Q: The target is the transglutaminase-like domain-containing protein from an Alphaproteobacteria bacterium, possibly one domain of it, and the binder is a nanobody. Residues are numbered sequentially along each chain as shown.
Target sequence: MPVQPTIGRMSLSEAQAYLNGGLVGLDVFQLREGVPPISEALRSGRLRYERRDEEEHWKNIREIWADGFGDCEDLASAIAAELIFFRGHRAELRLFRVRPGLVHAVAVDLTTGEVYDPSRTGGMGAP
Starting binder, the first reference: QVQLVETGGGLVQPGGSLKLSCAASGSISSGYVLGWYRQAPGKQRELVATMFPDDSTNSEDSVKGRFTISRDNAKNTVYLQMNSLKPEDTAVYYCNALRLGGGGGDYWGQGTQVTVSS

Structure prediction before any mutation:
Amino acid sequence: MPVQPTIGRMSLSEAQAYLNGGLVGLDVFQLREGVPPISEALRSGRLRYERRDEEEHWKNIREIWADGFGDCEDLASAIAAELIFFRGHRAELRLFRVRPGLVHAVAVDLTTGEVYDPSRTGGMGAP
Amino acid sequence: QVQLVETGGGLVQPGGSLKLSCAASGSISSGYVLGWYRQAPGKQRELVATMFPDDSTNSEDSVKGRFTISRDNAKNTVYLQMNSLKPEDTAVYYCNALRLGGGGGDYWGQGTQVTVSS
């Protein structure tokens, strides 16, 4: 896998394209290889959403399981991959600047229109 | 904390048009995903159209080309323009505002009835 680009050097639309073309694809591959999906574990609290930003690295599904948590980009990429792999839906990660200095990620199911925000309390944003 | 009130529903003949309005009690111009949902009797509520914080939109396949979501930030109002209405569009329509990145602010209106009948 190519190394991830430096986070602070990309525009929002470039980061979104990179995550969808790279991380979501890697997550689909890992699901196909049998890595467990994270959605139920996020709902149950076995895996946590943490806003603490680990600079310069976006976690794939294996890393989310190893660490026990992910931020919004990590979890949104994994959720999009689960929608693609298990439901056969069109899905992607989207990034939005929700206020100055804060970028937030959601997974969008483009087939149904549903939006999954991994920061919702108690894992309520997992499918 | 955000109250949403839908208006504009009613009875219309097939092929007709309606425009729904959803007035918000506070600003919904940034940080929200705005949506219109509908629920027909005996069916689960389904998404109709979505507007993201960057003003991009998405709509459910059965309404694409016929329904358009829009907003007026000065009025804190979200709209659903419904054209070429069909009897299967009959439902209660709900406005939704989902606040991103804050542990969930998921606000719903009370709904407005749309009936498409000859």
Structures and outcomes are computed, not measured: each effect comes from comparing how a structure prediction model scores the interface with and without the replacement. Whether any of these designs really binds is unknown.

Round one pairs p.Phe52Leu with p.Arg99Tyr. The binder's Phe52, in CDR2, lies against the target's Phe96, Val108 and Val115. The binder's Arg99, in CDR3, sits near the target's own Arg99, two like charges together. Is the pair predicted to give a better or a worse binder?

A: A far worse one, by prediction, so the starting design remains the reference. Neither new residue gets a placement that can be trusted. Leucine is smaller than phenylalanine and has no aromatic ring, which may weaken the hydrophobic contact, but the two replacements came together and neither can be singled out.

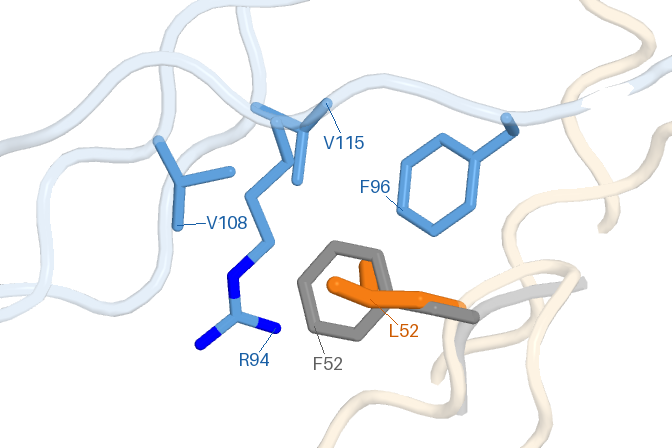
Close-up of p.Phe52Leu laid onto the earlier design's pose, with the old side chain gray, the new one orange, and the target's Arg94, Phe96, Val108 and Val115 blue. Here and below, any dashes link polar atoms that lie close in one sampled model; some don't hold up in repeat predictions, and the text doesn't count them.

Q: Next is p.Gly101Ala, alone, in CDR3. Gly101 has no side chain, but its backbone hydrogen-bonds to the target's Asp117. What does this replacement do to predicted affinity?

A: It leaves it about the same, and the reference does not change. The modelled pose shifts, yet Ala101 keeps the backbone bond to Asp117 and its methyl group rests against the target's His104. A methyl is probably small enough to fit here without much gain or cost.

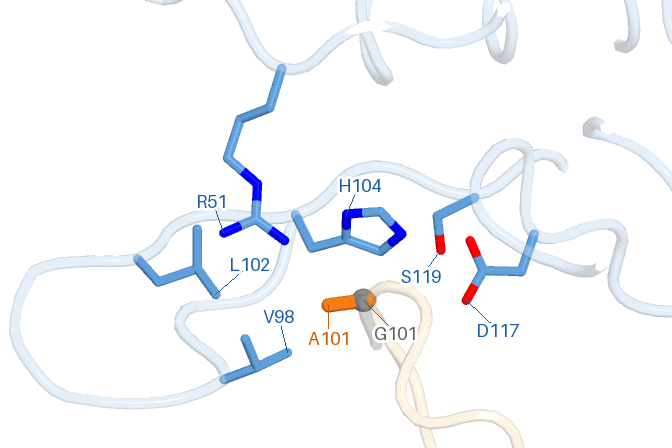
Close-up of p.Gly101Ala with the target's Arg51, Val98, Leu102, His104, Asp117 and Ser119.

Q: Round three changes two CDR3 glycines of the starting design, p.Gly101Thr and p.Gly103Gln. Gly101 has the backbone bond to Asp117, and Gly103 only grazes the target's Ser119 and Thr121. Does the pair make a weaker binder?

A: Yes, far weaker, as predicted, and the reference stands. The model offers no reliable position for Thr101 or Gln103, so the contacts cannot explain the loss. Both side chains are bulkier than glycine, and crowding is a plausible cause, though the pair doesn't show at which position.

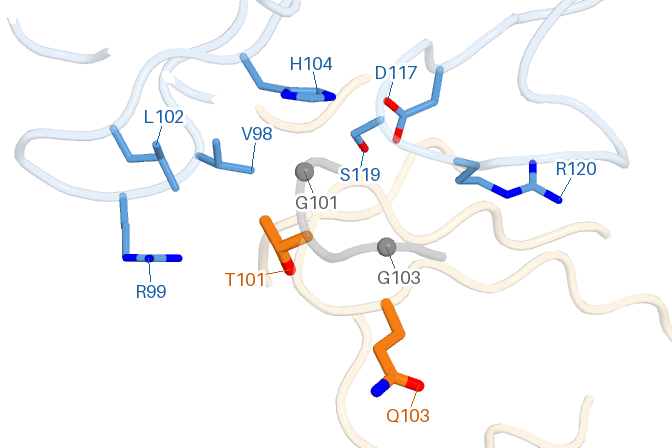
Close-up of p.Gly101Thr and p.Gly103Gln with the target's Val98, Arg99, Leu102, His104, Asp117, Ser119 and Arg120.

Q: Now p.Gly31Arg in CDR1 together with p.Asp54Glu in CDR2. Gly31 lightly touches the target's Val98, while Asp54 lies against the target's Phe96. Does the pair leave predicted binding unchanged?

A: No, predicted binding drops a long way, and the reference is kept. Neither residue is placed with confidence. Glutamate keeps aspartate's charge but is longer, and arginine brings bulk and charge beside a hydrophobic valine. Either could be responsible.

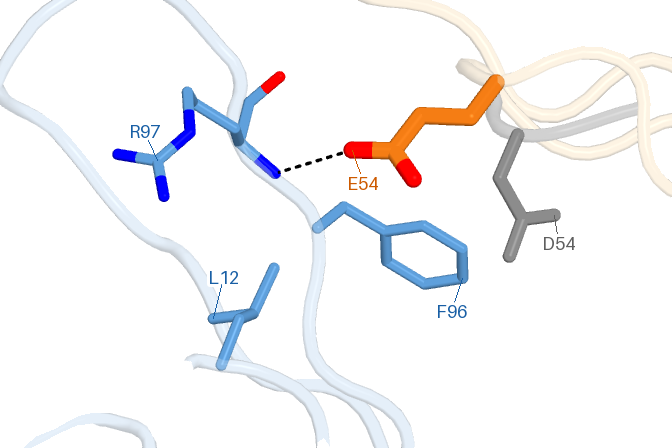
Close-up of p.Asp54Glu with the target's Leu12, Phe96 and Arg97.

Q: Round five is p.Ser56Glu, a single replacement in CDR2. Ser56 makes slight contact with the target's Arg94. Would putting an acid there hurt how the binder is expected to stick?

A: Yes, the prediction is plainly worse, and the reference is unchanged. An acid near an arginine might be expected to attract it, but the model gives Glu56 no dependable position. The contacts leave this loss unexplained.

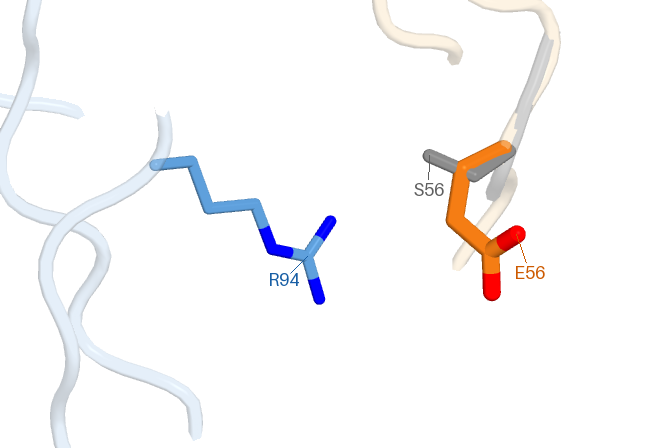
Close-up of p.Ser56Glu laid onto the earlier design's pose, with the target's Arg94.

Q: Back to the binder's Asp54, which rests against the target's Phe96, this time with p.Asp54Val alone. Is the result a better or a worse binder by prediction?

A: A much worse one, so the starting design is still the reference. Val54 has no trustworthy placement. Valine is close to aspartate in size but uncharged, which suggests that the negative charge matters at this position.

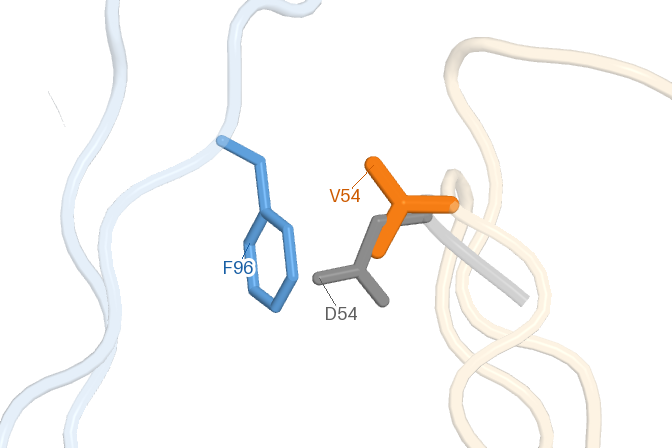
Close-up of p.Asp54Val laid onto the earlier design's pose, with the target's Phe96.

Q: Round seven returns to the binder's Phe52, which touches the target's Phe96, Val108 and Val115, and tries p.Phe52Trp by itself. What does the larger aromatic do to predicted affinity?

A: It reduces it greatly, and the reference holds. Trp52 cannot be placed confidently. Tryptophan is still aromatic and hydrophobic, so its extra size is the likelier problem.

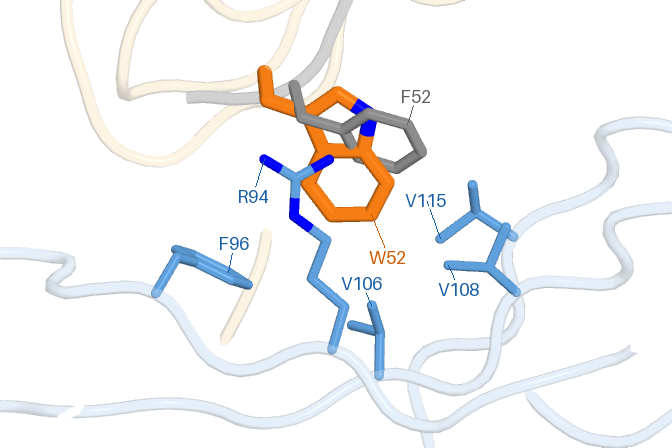
Close-up of p.Phe52Trp with the target's Arg94, Phe96, Val106, Val108 and Val115.

Q: Next come p.Ser56Pro and p.Asn58Tyr, both in CDR2. Ser56 grazes the target's Arg94 and Asn58 grazes the target's Gly113. Does this pair make the binder weaker?

A: Yes, far weaker in the prediction, with no change of reference. Both new residues lack a convincing position. Proline stiffens the backbone and tyrosine is much larger than asparagine, so either might disturb the loop, but the pair cannot say which does.

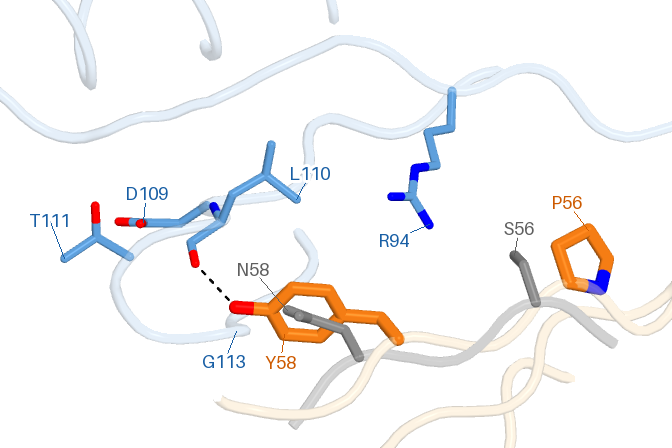
Close-up of p.Asn58Tyr and p.Ser56Pro with the target's Arg94, Asp109, Leu110, Thr111 and Gly113.

Q: Round nine is p.Gly104Ser, alone, in CDR3. Gly104 lightly touches the target's Arg120. Does the replacement leave predicted binding unchanged?

A: No, predicted binding goes up, and the design with Ser104 becomes the new reference. The pose shifts, and Ser104 itself only brushes the target's Thr121. The neighboring Gly103, however, gains a backbone-to-backbone hydrogen bond with Thr121. That bond may explain the gain better than the serine's own slight contact.

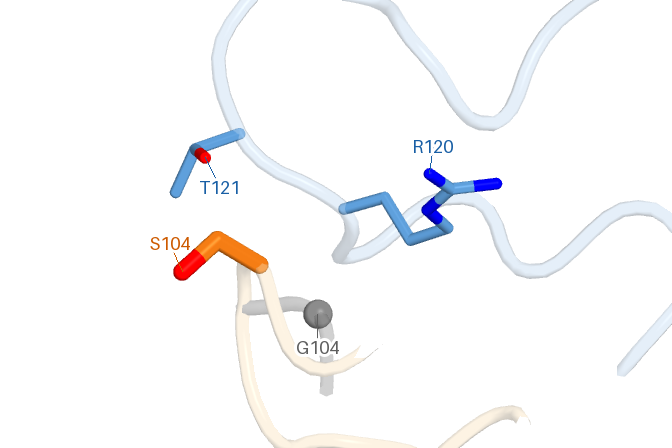
Close-up of p.Gly104Ser with the target's Arg120 and Thr121.

Q: In the Ser104 reference, the binder's Asp54 is modelled in a salt bridge with the target's Arg94 as well as lying against Phe96. Would p.Asp54Leu, alone, hurt the expected binding?

A: Yes, badly, according to the prediction, and the Ser104 design is retained. The model finds no firm position for Leu54. Leucine can offer hydrophobic contact but cannot form a salt bridge with Arg94, so the lost charge is a likely reason.

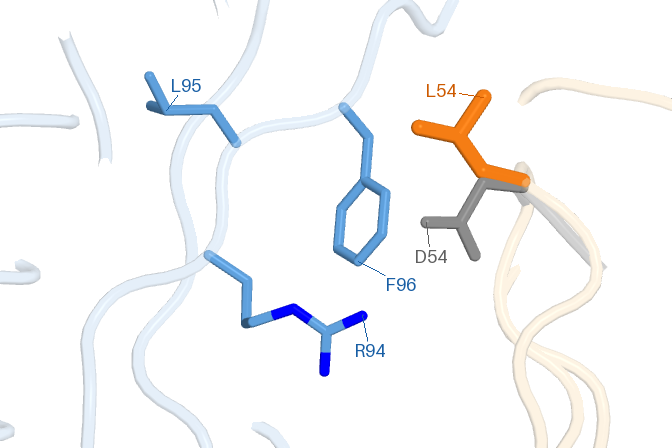
Close-up of p.Asp54Leu laid onto the earlier design's pose, with the target's Arg94, Leu95 and Phe96.

Q: Round eleven is p.Gly103Ala, alone. Gly103 now holds the backbone-to-backbone hydrogen bond with the target's Thr121. Is the alanine version predicted to be better or worse?

A: Worse, plainly so, and the reference stays put. Ala103 keeps only light contact with the target's Ser119, Arg120 and Thr121, and the bond to Thr121 is gone. Even a methyl group may be too much for the close backbone approach made by glycine.

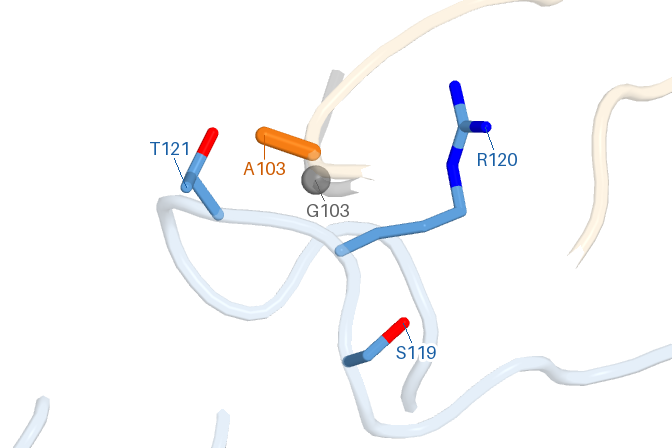
Close-up of p.Gly103Ala with the target's Ser119, Arg120 and Thr121.

Q: Now p.Phe52Met joins p.Gly101Arg. The binder's Phe52 still covers the target's Phe96, Val108 and Val115, and Gly101 still has its backbone bond to Asp117. What happens to predicted affinity?

A: It falls sharply, so the Ser104 design remains the reference. Neither Met52 nor Arg101 settles into a believable position. Methionine gives up the aromatic ring, and arginine adds a long, charged chain where glycine had none. Either change could contribute, and the pair doesn't separate them.

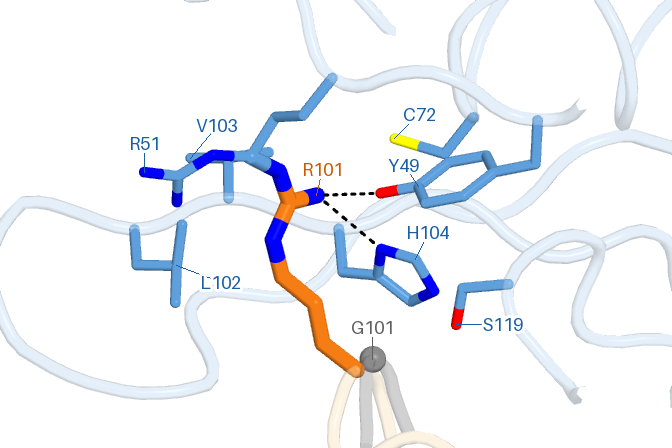
Close-up of p.Gly101Arg with the target's Tyr49, Arg51, Cys72, Leu102, Val103, His104 and Ser119.

Q: Round thirteen combines p.Leu98Ile and p.Gly103Tyr in CDR3. Leu98 lies against the target's Arg120, and Gly103 bonds through its backbone to Thr121. Does the pair make a weaker binder?

A: Yes, a weaker one by prediction, and the reference is not replaced. Ile98 has only faint contact with Arg120. Tyr103 grazes the target's Arg99 and Arg120 but loses the bond to Thr121. That lost bond is a reasonable suspect, though the weaker contact at position 98 may also count.

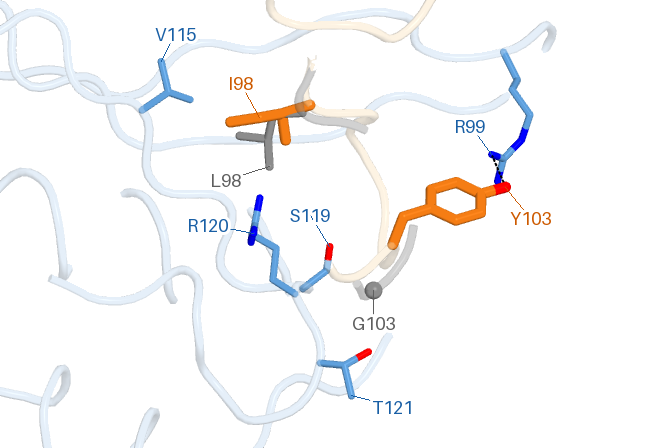
Close-up of p.Gly103Tyr and p.Leu98Ile with the target's Arg99, Val115, Ser119, Arg120 and Thr121.

Q: Next, p.Arg99Tyr and p.Gly101Ala go together into the Ser104 reference. The binder's Arg99 faces the target's Arg99, and Gly101 has its backbone bond to Asp117. Does this leave predicted binding unchanged?

A: No, predicted binding improves, and this design, with Tyr99, Ala101 and Ser104, is the new reference. Tyr99 lies against the target's Arg99 and hydrogen-bonds to it. Ala101 touches His104, and its backbone bonds to both Arg99 and Asp117. The backbone of Leu100 also gains a bond to Arg99. Replacing a like charge with a neutral aromatic probably helps, but the credit belongs to the pair.

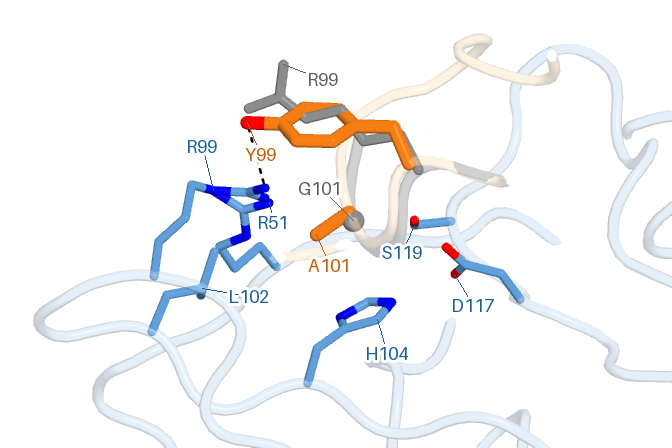
Close-up of p.Gly101Ala and p.Arg99Tyr with the target's Arg51, Arg99, Leu102, His104, Asp117 and Ser119.

Q: Round fifteen puts p.Gly103Lys, alone, into this newer reference, where the backbone of Gly103 hydrogen-bonds to the target's Thr121. Would the lysine hurt the expected binding?

A: Yes, very much so in the prediction, and the reference is kept. The bonds to Thr121 disappear, and Lys103 merely skims the target's Arg120. The binder's Asp106 also loses its salt bridge with Arg120. A bulky, positive side chain beside an arginine is a likely source of the trouble.

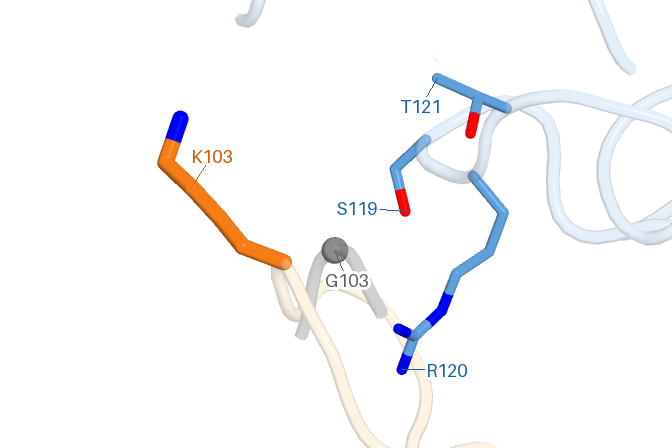
Close-up of p.Gly103Lys with the target's Ser119, Arg120 and Thr121.

Q: Round sixteen pairs p.Val33Ile in CDR1 with p.Tyr99Arg in CDR3. Val33 lies against the target's Val115, while Tyr99 contacts and hydrogen-bonds to the target's Arg99. Is the outcome a better or a worse binder by prediction?

A: A far worse one, so the reference holds. Ile33 still rests against Val115. The binder's Arg99 only skirts the target's Asp117 and Arg120, and the contacts with the target's Arg99 are lost, including the backbone bonds from Leu100 and Ala101. Leu100 also comes away from Val106. Restoring a like charge near the target's Arg99 is a plausible cause, though Ile33 was changed at the same time.

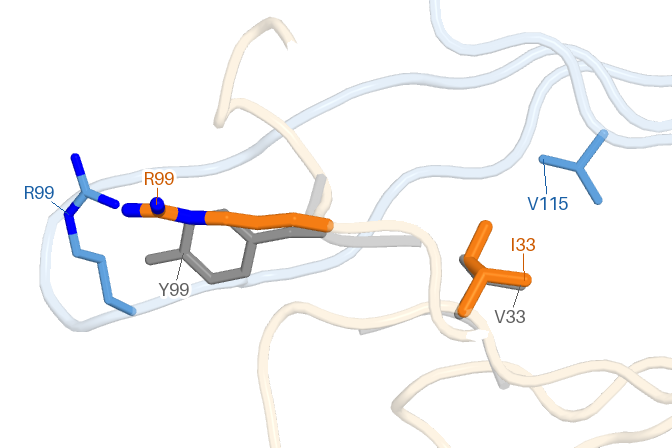
Close-up of p.Tyr99Arg and p.Val33Ile with the target's Arg99 and Val115.

Q: Which design stands best after these rounds, and how does it differ from the start?

A: The last reference, which carries p.Arg99Tyr, p.Gly101Ala and p.Gly104Ser. It is predicted to be far better than the starting design, and its modelled interface is confident.
Best design: QVQLVETGGGLVQPGGSLKLSCAASGSISSGYVLGWYRQAPGKQRELVATMFPDDSTNSEDSVKGRFTISRDNAKNTVYLQMNSLKPEDTAVYYCNALYLAGGSGDYWGQGTQVTVSS

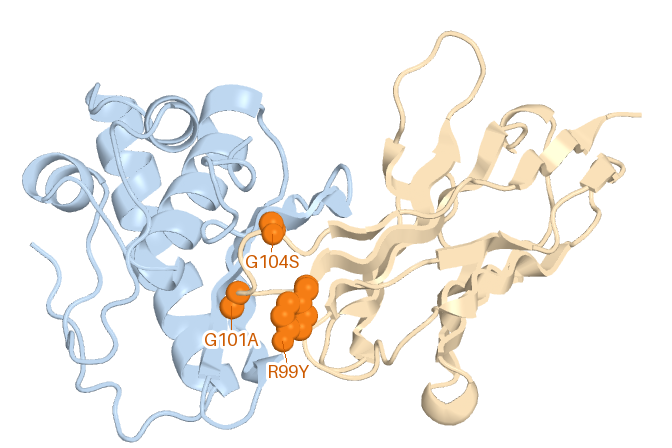
The whole final complex, with the target pale blue, the binder pale orange, and the side chains that differ from the start shown as orange spheres.

Q: What, then, does this target want from a binder?

A: The predictions favor a hydrophobic patch from CDR1 and CDR2 beside a closely fitted CDR3.

At position 52 they favor phenylalanine, set against the target's Phe96, Val108 and Val115. Tryptophan alone fares far worse, as do the pairs containing leucine or methionine. At position 54 they favor aspartate, near Arg94 and Phe96. Valine and leucine each fail alone; glutamate fails only in a pair, so the case against extra length is weaker. Val33, against Val115, looks worth keeping, though isoleucine was never isolated. Ser56 is best not made glutamate, and proline there is doubtful.

In CDR3, position 103 favors glycine, whose backbone can bond to Thr121. Alanine and lysine each do worse alone, and glutamine and tyrosine do worse in pairs. Position 101 tolerates alanine, while threonine and arginine appear only in losing pairs. Serine at 104 is favored by its single test. Tyrosine at 99 suits the target's Arg99 when paired with Ala101, but its separate effect is unknown. Leu98 and Leu100 supply hydrophobic contact, and Asp106 offers a negative charge to Arg120.

What to avoid, on these predictions, is added positive charge near the target's Arg99 and Arg120, bulk at Gly103, and the loss of Phe52's ring or Asp54's charge.